Designing a nanobody against a GYF domain-containing protein

A tyrosine on a beta strand, with a tryptophan for company, marked the site at issue here. It belonged to our target, a GYF domain-containing protein from a Cloacimonadota bacterium, possibly represented by just one domain. The binder was a nanobody.

The target sequence was: MSKWIYTKDGKNYGPMKVAKIAKAIFNSELELNDYILSAETQTWHKIKDIPEIMDIIHKPRRKHLFEDIDDSLLEEETED

The starting nanobody was: QVQLVESGGGLVQVGGSLRLSCVVSGSISSTSVFGWYRQAPGKRREMVADINSGGSTDYAGSVKGRFTISRDNAKKTSYLQMNNVKPEDTGVYYCRLLSRGSYWGQGTQVTVSS

Predicted structure:
């Protein structure tokens, strides 16, 4: 669906899915004020303004009213 | 090709003002973004402000209320008005253009003296 390209040190990375953008953020290769290019629309977007990426990096999976340690799930799989 | 030329850097006293300009030669897209970034010695380059083609702006918290970014689409130029400057504003200021690609200027030095 949405694919993104980012530029760092003169080199392009992508096109890639939002999950890989989120991984680059967790690895400190990208920051929230960085711009990335939509491969679909060829428009630049600031990461903090992209809801589907922000949802992944800011929200753990929550079972509504509970907060648990690891077994809130297996946060090892993709998403959020 | 696309080239960015910054101007307006120099020495400014604490509490003073300075205006930076960035002129683009070459073609830019209708959805372009201008950005201003800065790098102090020993620190990473950080975003200062940016402005999209529709005029929407964003600022780093450390400069909000003191700096104003603007652009003139007809002149392919961005401005950074720096008011009430502080010693921590010292650094090399870079203009960035996000158009068909990502382009950087060579930078202009701003030094805030007390």
């Amino acid at each position: 669906m949405s694919k993104w390209i980012y530029t760092k040190d003169g080199k392009n990375y992508g096109p890639m899915k939002v999950a890989k953008i989120a991984k680059a953020i967790f690895n400190s290769e990208l920051e929230l004020n960085d711009y990335i290019l939509s491969a679909e629309t060829q428009t630049w977007h600031k990461i903090k303004d992209i809801p589907e990426i922000m949802d992944i990096i800011h929200k753990p999976r929550r079972k509504h009213l509970f907060e648990d340690i690891d077994d809130s799930l297996l946060e090892e799989e993709t998403e959020d | 090709q696309v080239q960015l030329v910054e101007s307006g850097g120099g020495l400014v006293q604490v509490g003073g003002s300075l205006r930076l300009s960035c002129v683009v030669s070459g073609s830019i897209s209708s959805t372009s973004v201008f950005g201003w970034y800065r790098q102090a010695p020993g620190k990473r380059r950080e975003m200062v402000a940016d402005i999209n083609s529709g005029g929407s702006t964003d600022y780093a918290g450390s400069v909000k209320g003191r700096f104003t970014i603007s652009r003139d689409n007809a002149k392919k130029t961005s401005y950074l008005q720096m008011n009430n400057v502080k010693p921590e504003d010292t650094g090399v200021y870079y203009c960035r253009l996000l158009s068909r690609g990502s382009y950087w200027g060579q930078g202009t030095q701003v030094t805030v003296s007390s």

Every verdict on binding was a prediction drawn from a computed structure, with nothing measured. Numbering ran sequentially along each chain, without an antibody scheme.

That tyrosine was the target's Y35, and all three binding loops reached it, through V33 in CDR1, D50 in CDR2 and L98 in CDR3. Each round added mutations to the best design so far, which I'll call the baseline.

Round 1 tried D58E and L98F, a variant predicted to bind worse. In CDR2, D58 had formed salt bridges with the target's K46 and K48, while L98 had rested against target Y35 and W44. The mutations kept the charge and the hydrophobicity but added size, so crowding was one possibility. The model could not place the variant reliably.

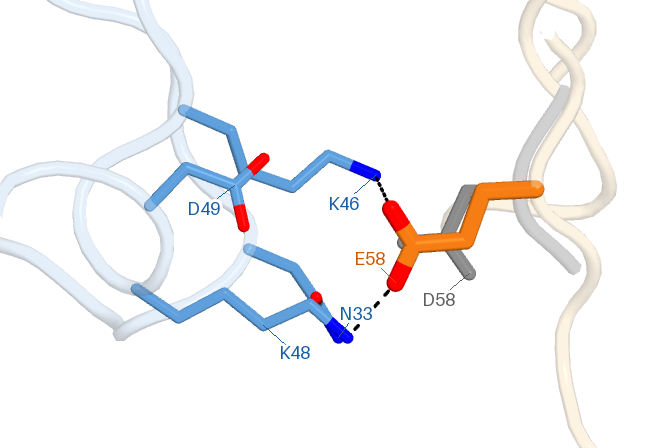
D58E near target K46 and K48, with the old side chain gray, the new one orange and target residues blue. Here and below, any dashes link polar atoms that lie close in one sampled model; the description keeps to bonds found in a majority of the models.

Given V33T, D50T and L98Q in round 2, the model expected greatly diminished binding. All three original residues had touched target Y35, and D50 had also hydrogen-bonded to it and paired with target K46. No dependable pose emerged, but removing that charge while making the ring's surroundings more polar was plausibly costly.

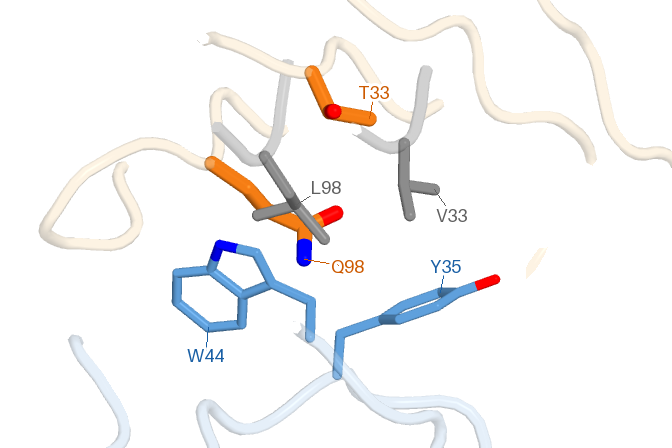
L98Q and V33T beside target Y35 and W44.

In round 3, the predicted effect of T31I and S102F was reduced engagement. T31 in CDR1 had leaned on target T43, and S102 in CDR3 had only grazed target W44. Larger hydrophobic groups might have fitted these edges poorly, though their placement was uncertain.

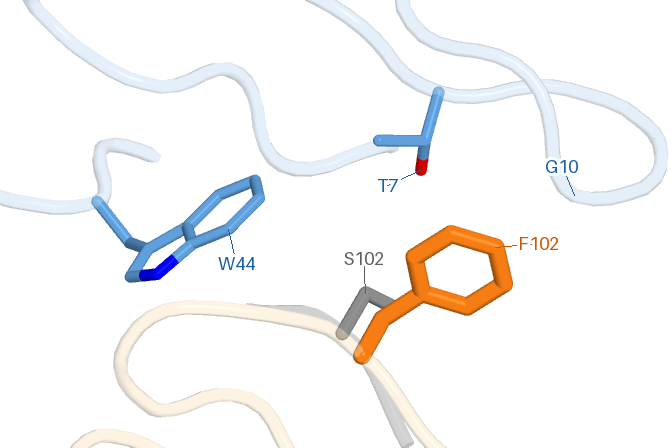
S102F near target T7, G10 and W44.

Round 4's mutations, L98V and S99I, seemed to hurt predicted binding badly, and left no trustworthy pose. Valine may have fallen short of the target rings that leucine had reached. Next door in CDR3, branched isoleucine may have disturbed the backbone hydrogen bond between S99 and target W44.

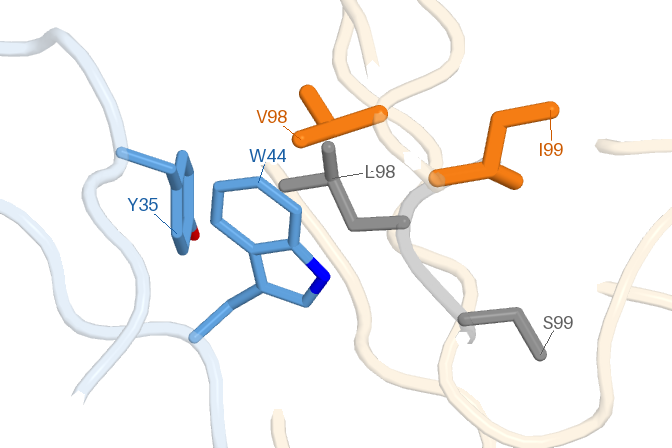
L98V and S99I beside target Y35 and W44.

Round 5 paired L98V with G101T, and this variant was also predicted to bind far worse. G101 in CDR3 had just brushed target W44. The new contacts were unresolved, so I could only suspect the shorter side chain at 98, the loss of glycine's flexibility, or both.

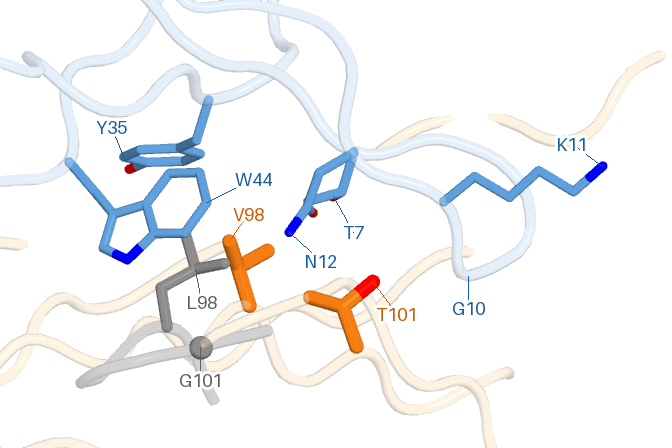
L98V and G101T with target T7, Y35 and W44.

With V33L and D50V in round 6, the model expected much weaker binding and settled on no clear arrangement. Valine could supply neither D50's hydrogen bond to target Y35 nor its salt bridge to target K46. Whether leucine fitted where V33 had met the ring remained open.

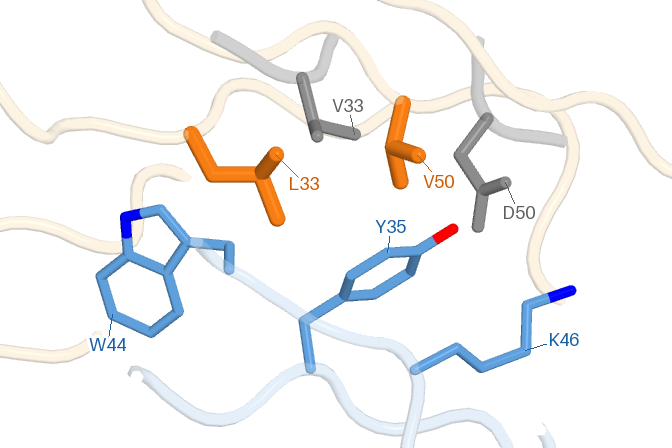
D50V and V33L near target Y35, W44 and K46.

Round 7 combined D50N, L98I and S99K, and computed engagement fell sharply. Asparagine removed the charge facing target K46, isoleucine moved a branch point beside the target's rings, and lysine put a long cation where serine had met target W44. Without a reliable structure, any of these could have been responsible.

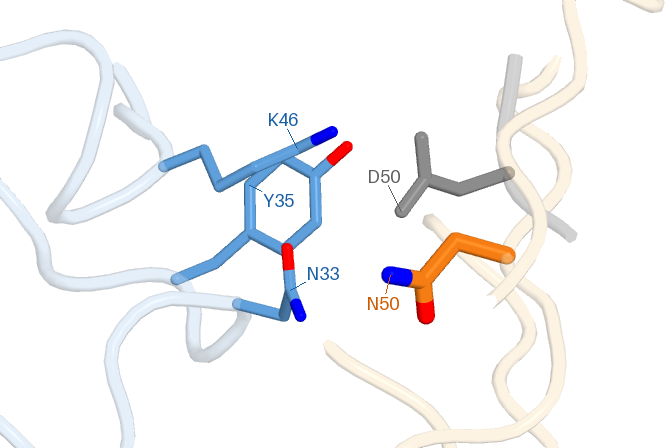
D50N among target N33, Y35 and K46.

D58V and L98M, in round 8, appeared to do serious harm to predicted binding. Valine could not keep the salt bridges to target K46 and K48, and flexible methionine may have fitted the rings less snugly than leucine, though the pose was uncertain. The starting design remained the baseline.

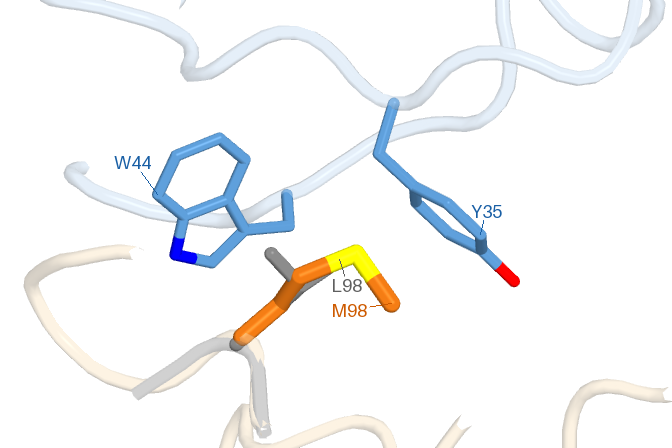
L98M laid onto the earlier design's pose, beside target Y35 and W44.

Round 9 tried T31H and L98Y, a variant predicted to bind far better. H31 kept the contact with target T43. Y98 still lay against target Y35 and W44, and added a hydrogen bond to the backbone of Y35. Elsewhere, the binder's framework residue M47 met target N33, and R96 in CDR3 gained a salt bridge to target D34.

Tyrosine offered a ring for the aromatic surface and a hydroxyl for the backbone beside it. That was an attractive explanation, although histidine's share was not separated out. Both mutations entered the baseline.

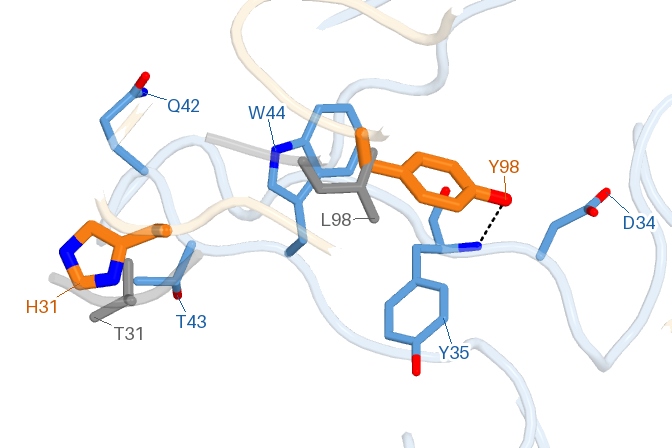
L98Y and T31H with target D34, Y35, T43 and W44.

Given R100S and G101M in round 10, the model expected improved binding. In CDR3, R100 had only skimmed target N12, and serine made no lasting contact. Where G101 had hardly reached target T7 and W44, methionine settled against target T7 and G10, perhaps covering surface that glycine left bare. The binder's Y37 also gained a hydrogen bond to target D34. Both mutations were carried forward.

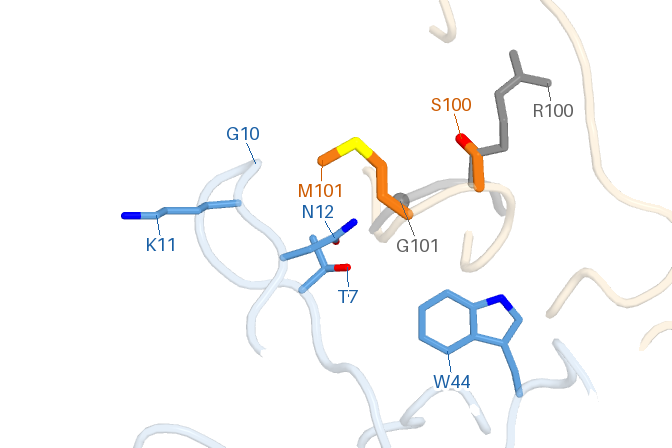
G101M and R100S near target T7, G10 and N12.

In round 11, the computed effect of D50N, R96M and Y98D was a steep drop in engagement, with no credible pose. The binder gave up the charges that had paired with target K46 and D34, and traded its ring at 98 for an acid. That acid might also have been repelled by target D34.

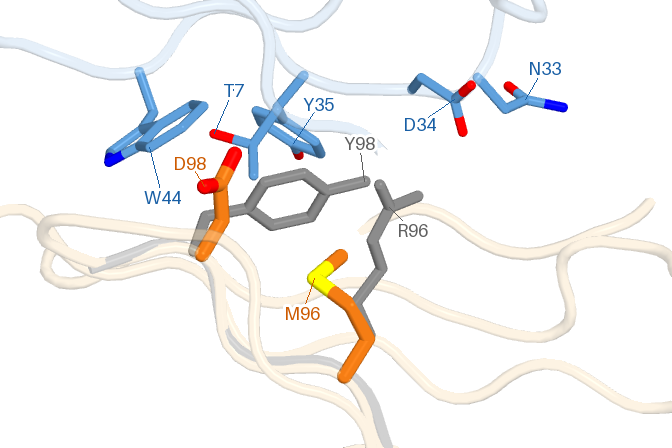
Y98D and R96M laid onto the earlier design's pose, near target D34, Y35 and W44.

Round 12's D58W, R96P and Y98F seemed very damaging to predicted binding. The first two removed salt-bridge partners for target K46, K48 and D34, and proline may have distorted the base of CDR3. Phenylalanine lacked the hydroxyl for target Y35's backbone. The variant could not be placed with confidence, and the hydroxyl's own worth stayed unknown.

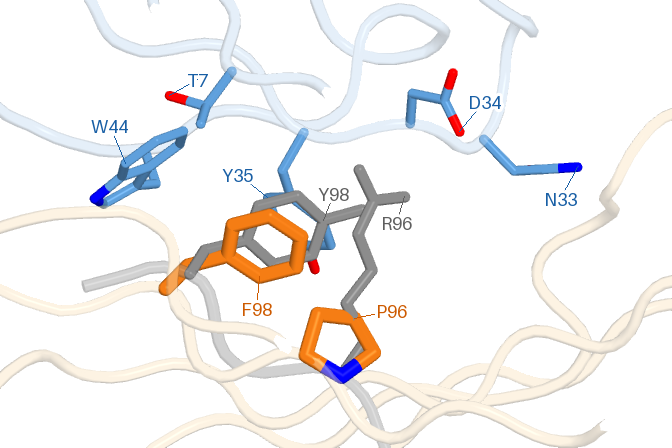
Y98F and R96P beside target D34, Y35 and W44.

Round 13 made H31N, Y98L and M101G, a variant predicted to bind much worse. N31 still touched target T43, and L98 still met both target rings, but the hydrogen bond to Y35's backbone was gone. Glycine gave up the packing on target T7 and G10, and the binder's Y37 and R96 both let go of target D34.

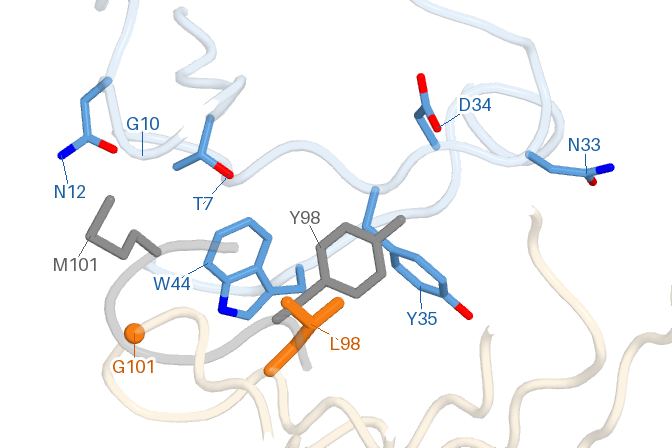
Y98L and M101G with target T7, G10, D34, Y35 and W44.

With just H31N and Y98L in round 14, the model again expected greatly diminished binding. The same bonds to target Y35 and D34 disappeared, and M101 slipped off target T7, so keeping methionine was no rescue. I inferred that Y98 helped seat its neighbours, with the caution that position 31 had changed too.

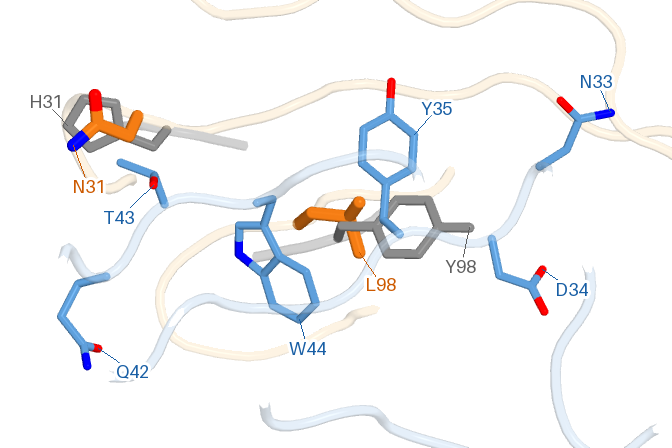
Y98L and H31N with target D34, Y35, T43 and W44.

Round 15 brought F34Y, N52D and D58H, and predicted engagement improved. Binder positions 34 in CDR1 and 52 in CDR2 made no persistent target contact before or after. H58 exchanged the salt bridges to target K46 and K48 for packing against K46 and a hydrogen bond to target D49. Histidine may have suited this patch of mixed charge, though indirect help from the other mutations was possible. All three joined the baseline.

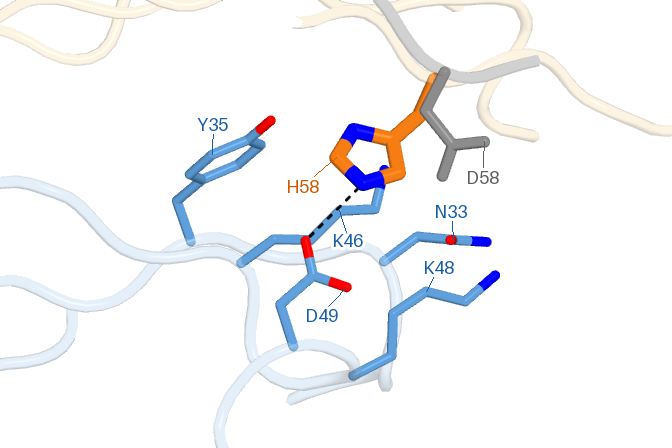
D58H among target K46, K48 and D49.

S32Y, S99V and S100G, in round 16, seemed to hurt predicted binding severely. S32 in CDR1 had made no regular contact, S99 had held the backbone hydrogen bond to target W44, and S100 had grazed target N12 and W44. A branched residue beside a flexible glycine might have reshaped CDR3, but no firm pose supported that guess.

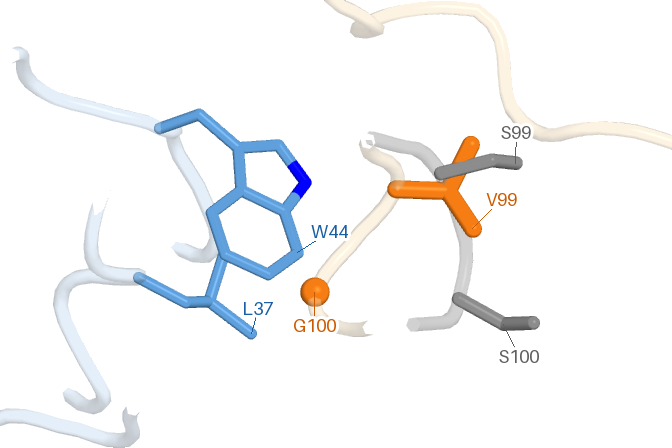
S100G and S99V laid onto the earlier design's pose, beside target L37 and W44.

Round 17's variant, H58K with S99R, was predicted to bind far worse, and its placement was unclear. Lysine replaced the ring lying against target K46 with a like charge, which may have outweighed any attraction to target D49. Arginine, meanwhile, may have been too bulky beside target W44.

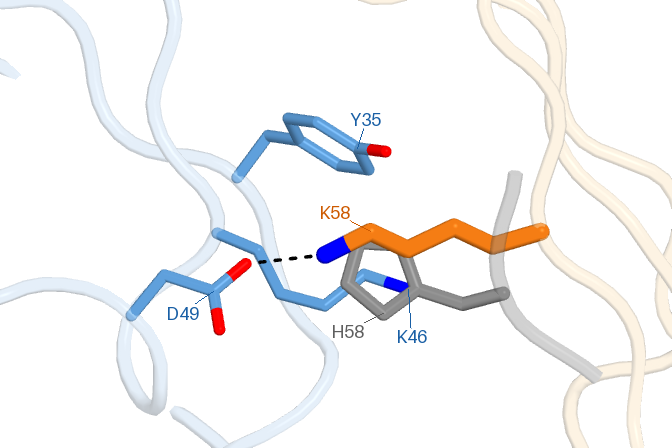
H58K near target Y35, K46 and D49.

Given V33T and S100E in round 18, the model expected much poorer binding. Yet T33 still rested on target Y35, and E100 brushed target N12 and W44 as serine had, adding a faint touch on target L37. The contacts did not explain the loss. A cost for partly burying polar groups was one possibility.

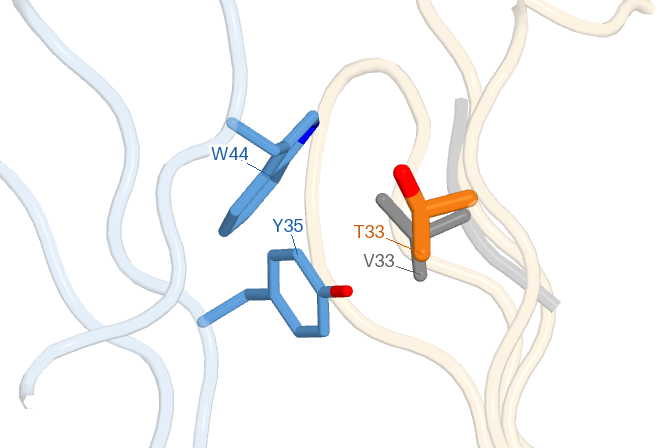
V33T beside target Y35 and W44.

In round 19, the predicted effect of H58N, Y98R and S99L was greatly reduced engagement, without a convincing pose. Asparagine offered target K46 less surface, arginine brought charge to where tyrosine had fitted the target's rings, and leucine enlarged the small residue bonded to target W44. Each could have contributed.

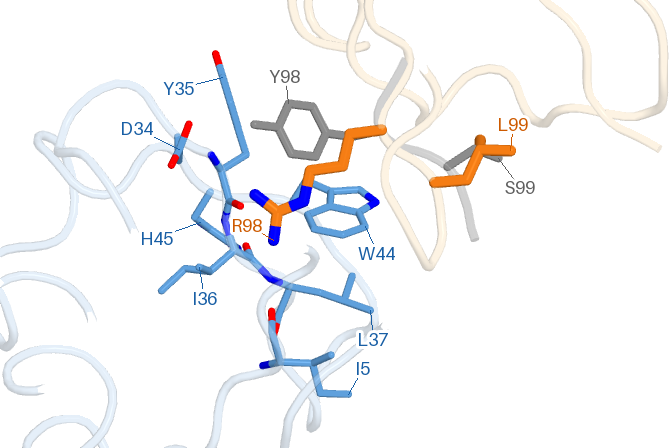
Y98R and S99L laid onto the earlier design's pose, near target D34, Y35 and W44.

The best design overall was therefore the one from round 15, carrying T31H, F34Y, N52D, D58H, L98Y, R100S and G101M. It had a confidently modelled interface and was predicted to bind far better than the start.

Its sequence was: QVQLVESGGGLVQVGGSLRLSCVVSGSISSHSVYGWYRQAPGKRREMVADIDSGGSTHYAGSVKGRFTISRDNAKKTSYLQMNNVKPEDTGVYYCRLYSSMSYWGQGTQVTVSS

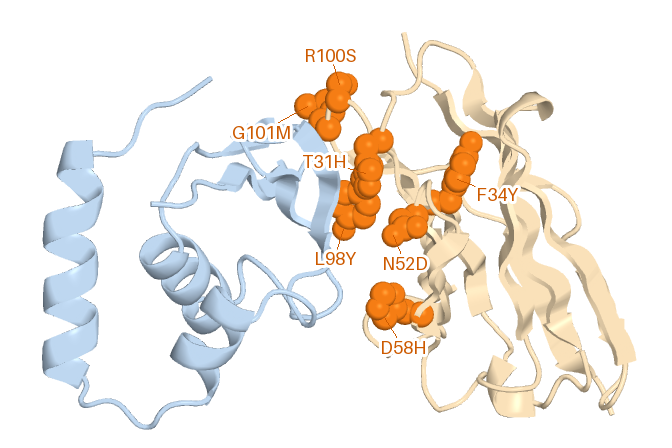
The final complex, with the target pale blue, the binder pale orange and side chains that differ from the start as orange spheres.

So what did this target want? At the centre, the predictions favored a tyrosine at binder position 98, lying against target Y35 and W44 and bonding to Y35's backbone. They favored keeping the small hydrophobic V33 and the acidic D50 around that same target tyrosine, with D50 also pairing with target K46, and the positive R96 opposite target D34.

Around that centre, the preferred design had H31 on target T43, H58 against target K46 and D49, and a flexible, hydrophobic M101, which ended up along target G10, K11 and N12. Small serines at 99 and 102 made backbone hydrogen bonds with target W44 and T7. The framework took part as well, with M47 on target N33 and R44 paired with target E31.

The predictions went against variants that neutralized binder position 50 or 96, replaced Y98 or V33, enlarged S99, or put lysine at 58. Because mutations always came in groups, these were leads about single positions. Taken together, they favored covering the target's aromatic pair closely while satisfying the polar groups around it.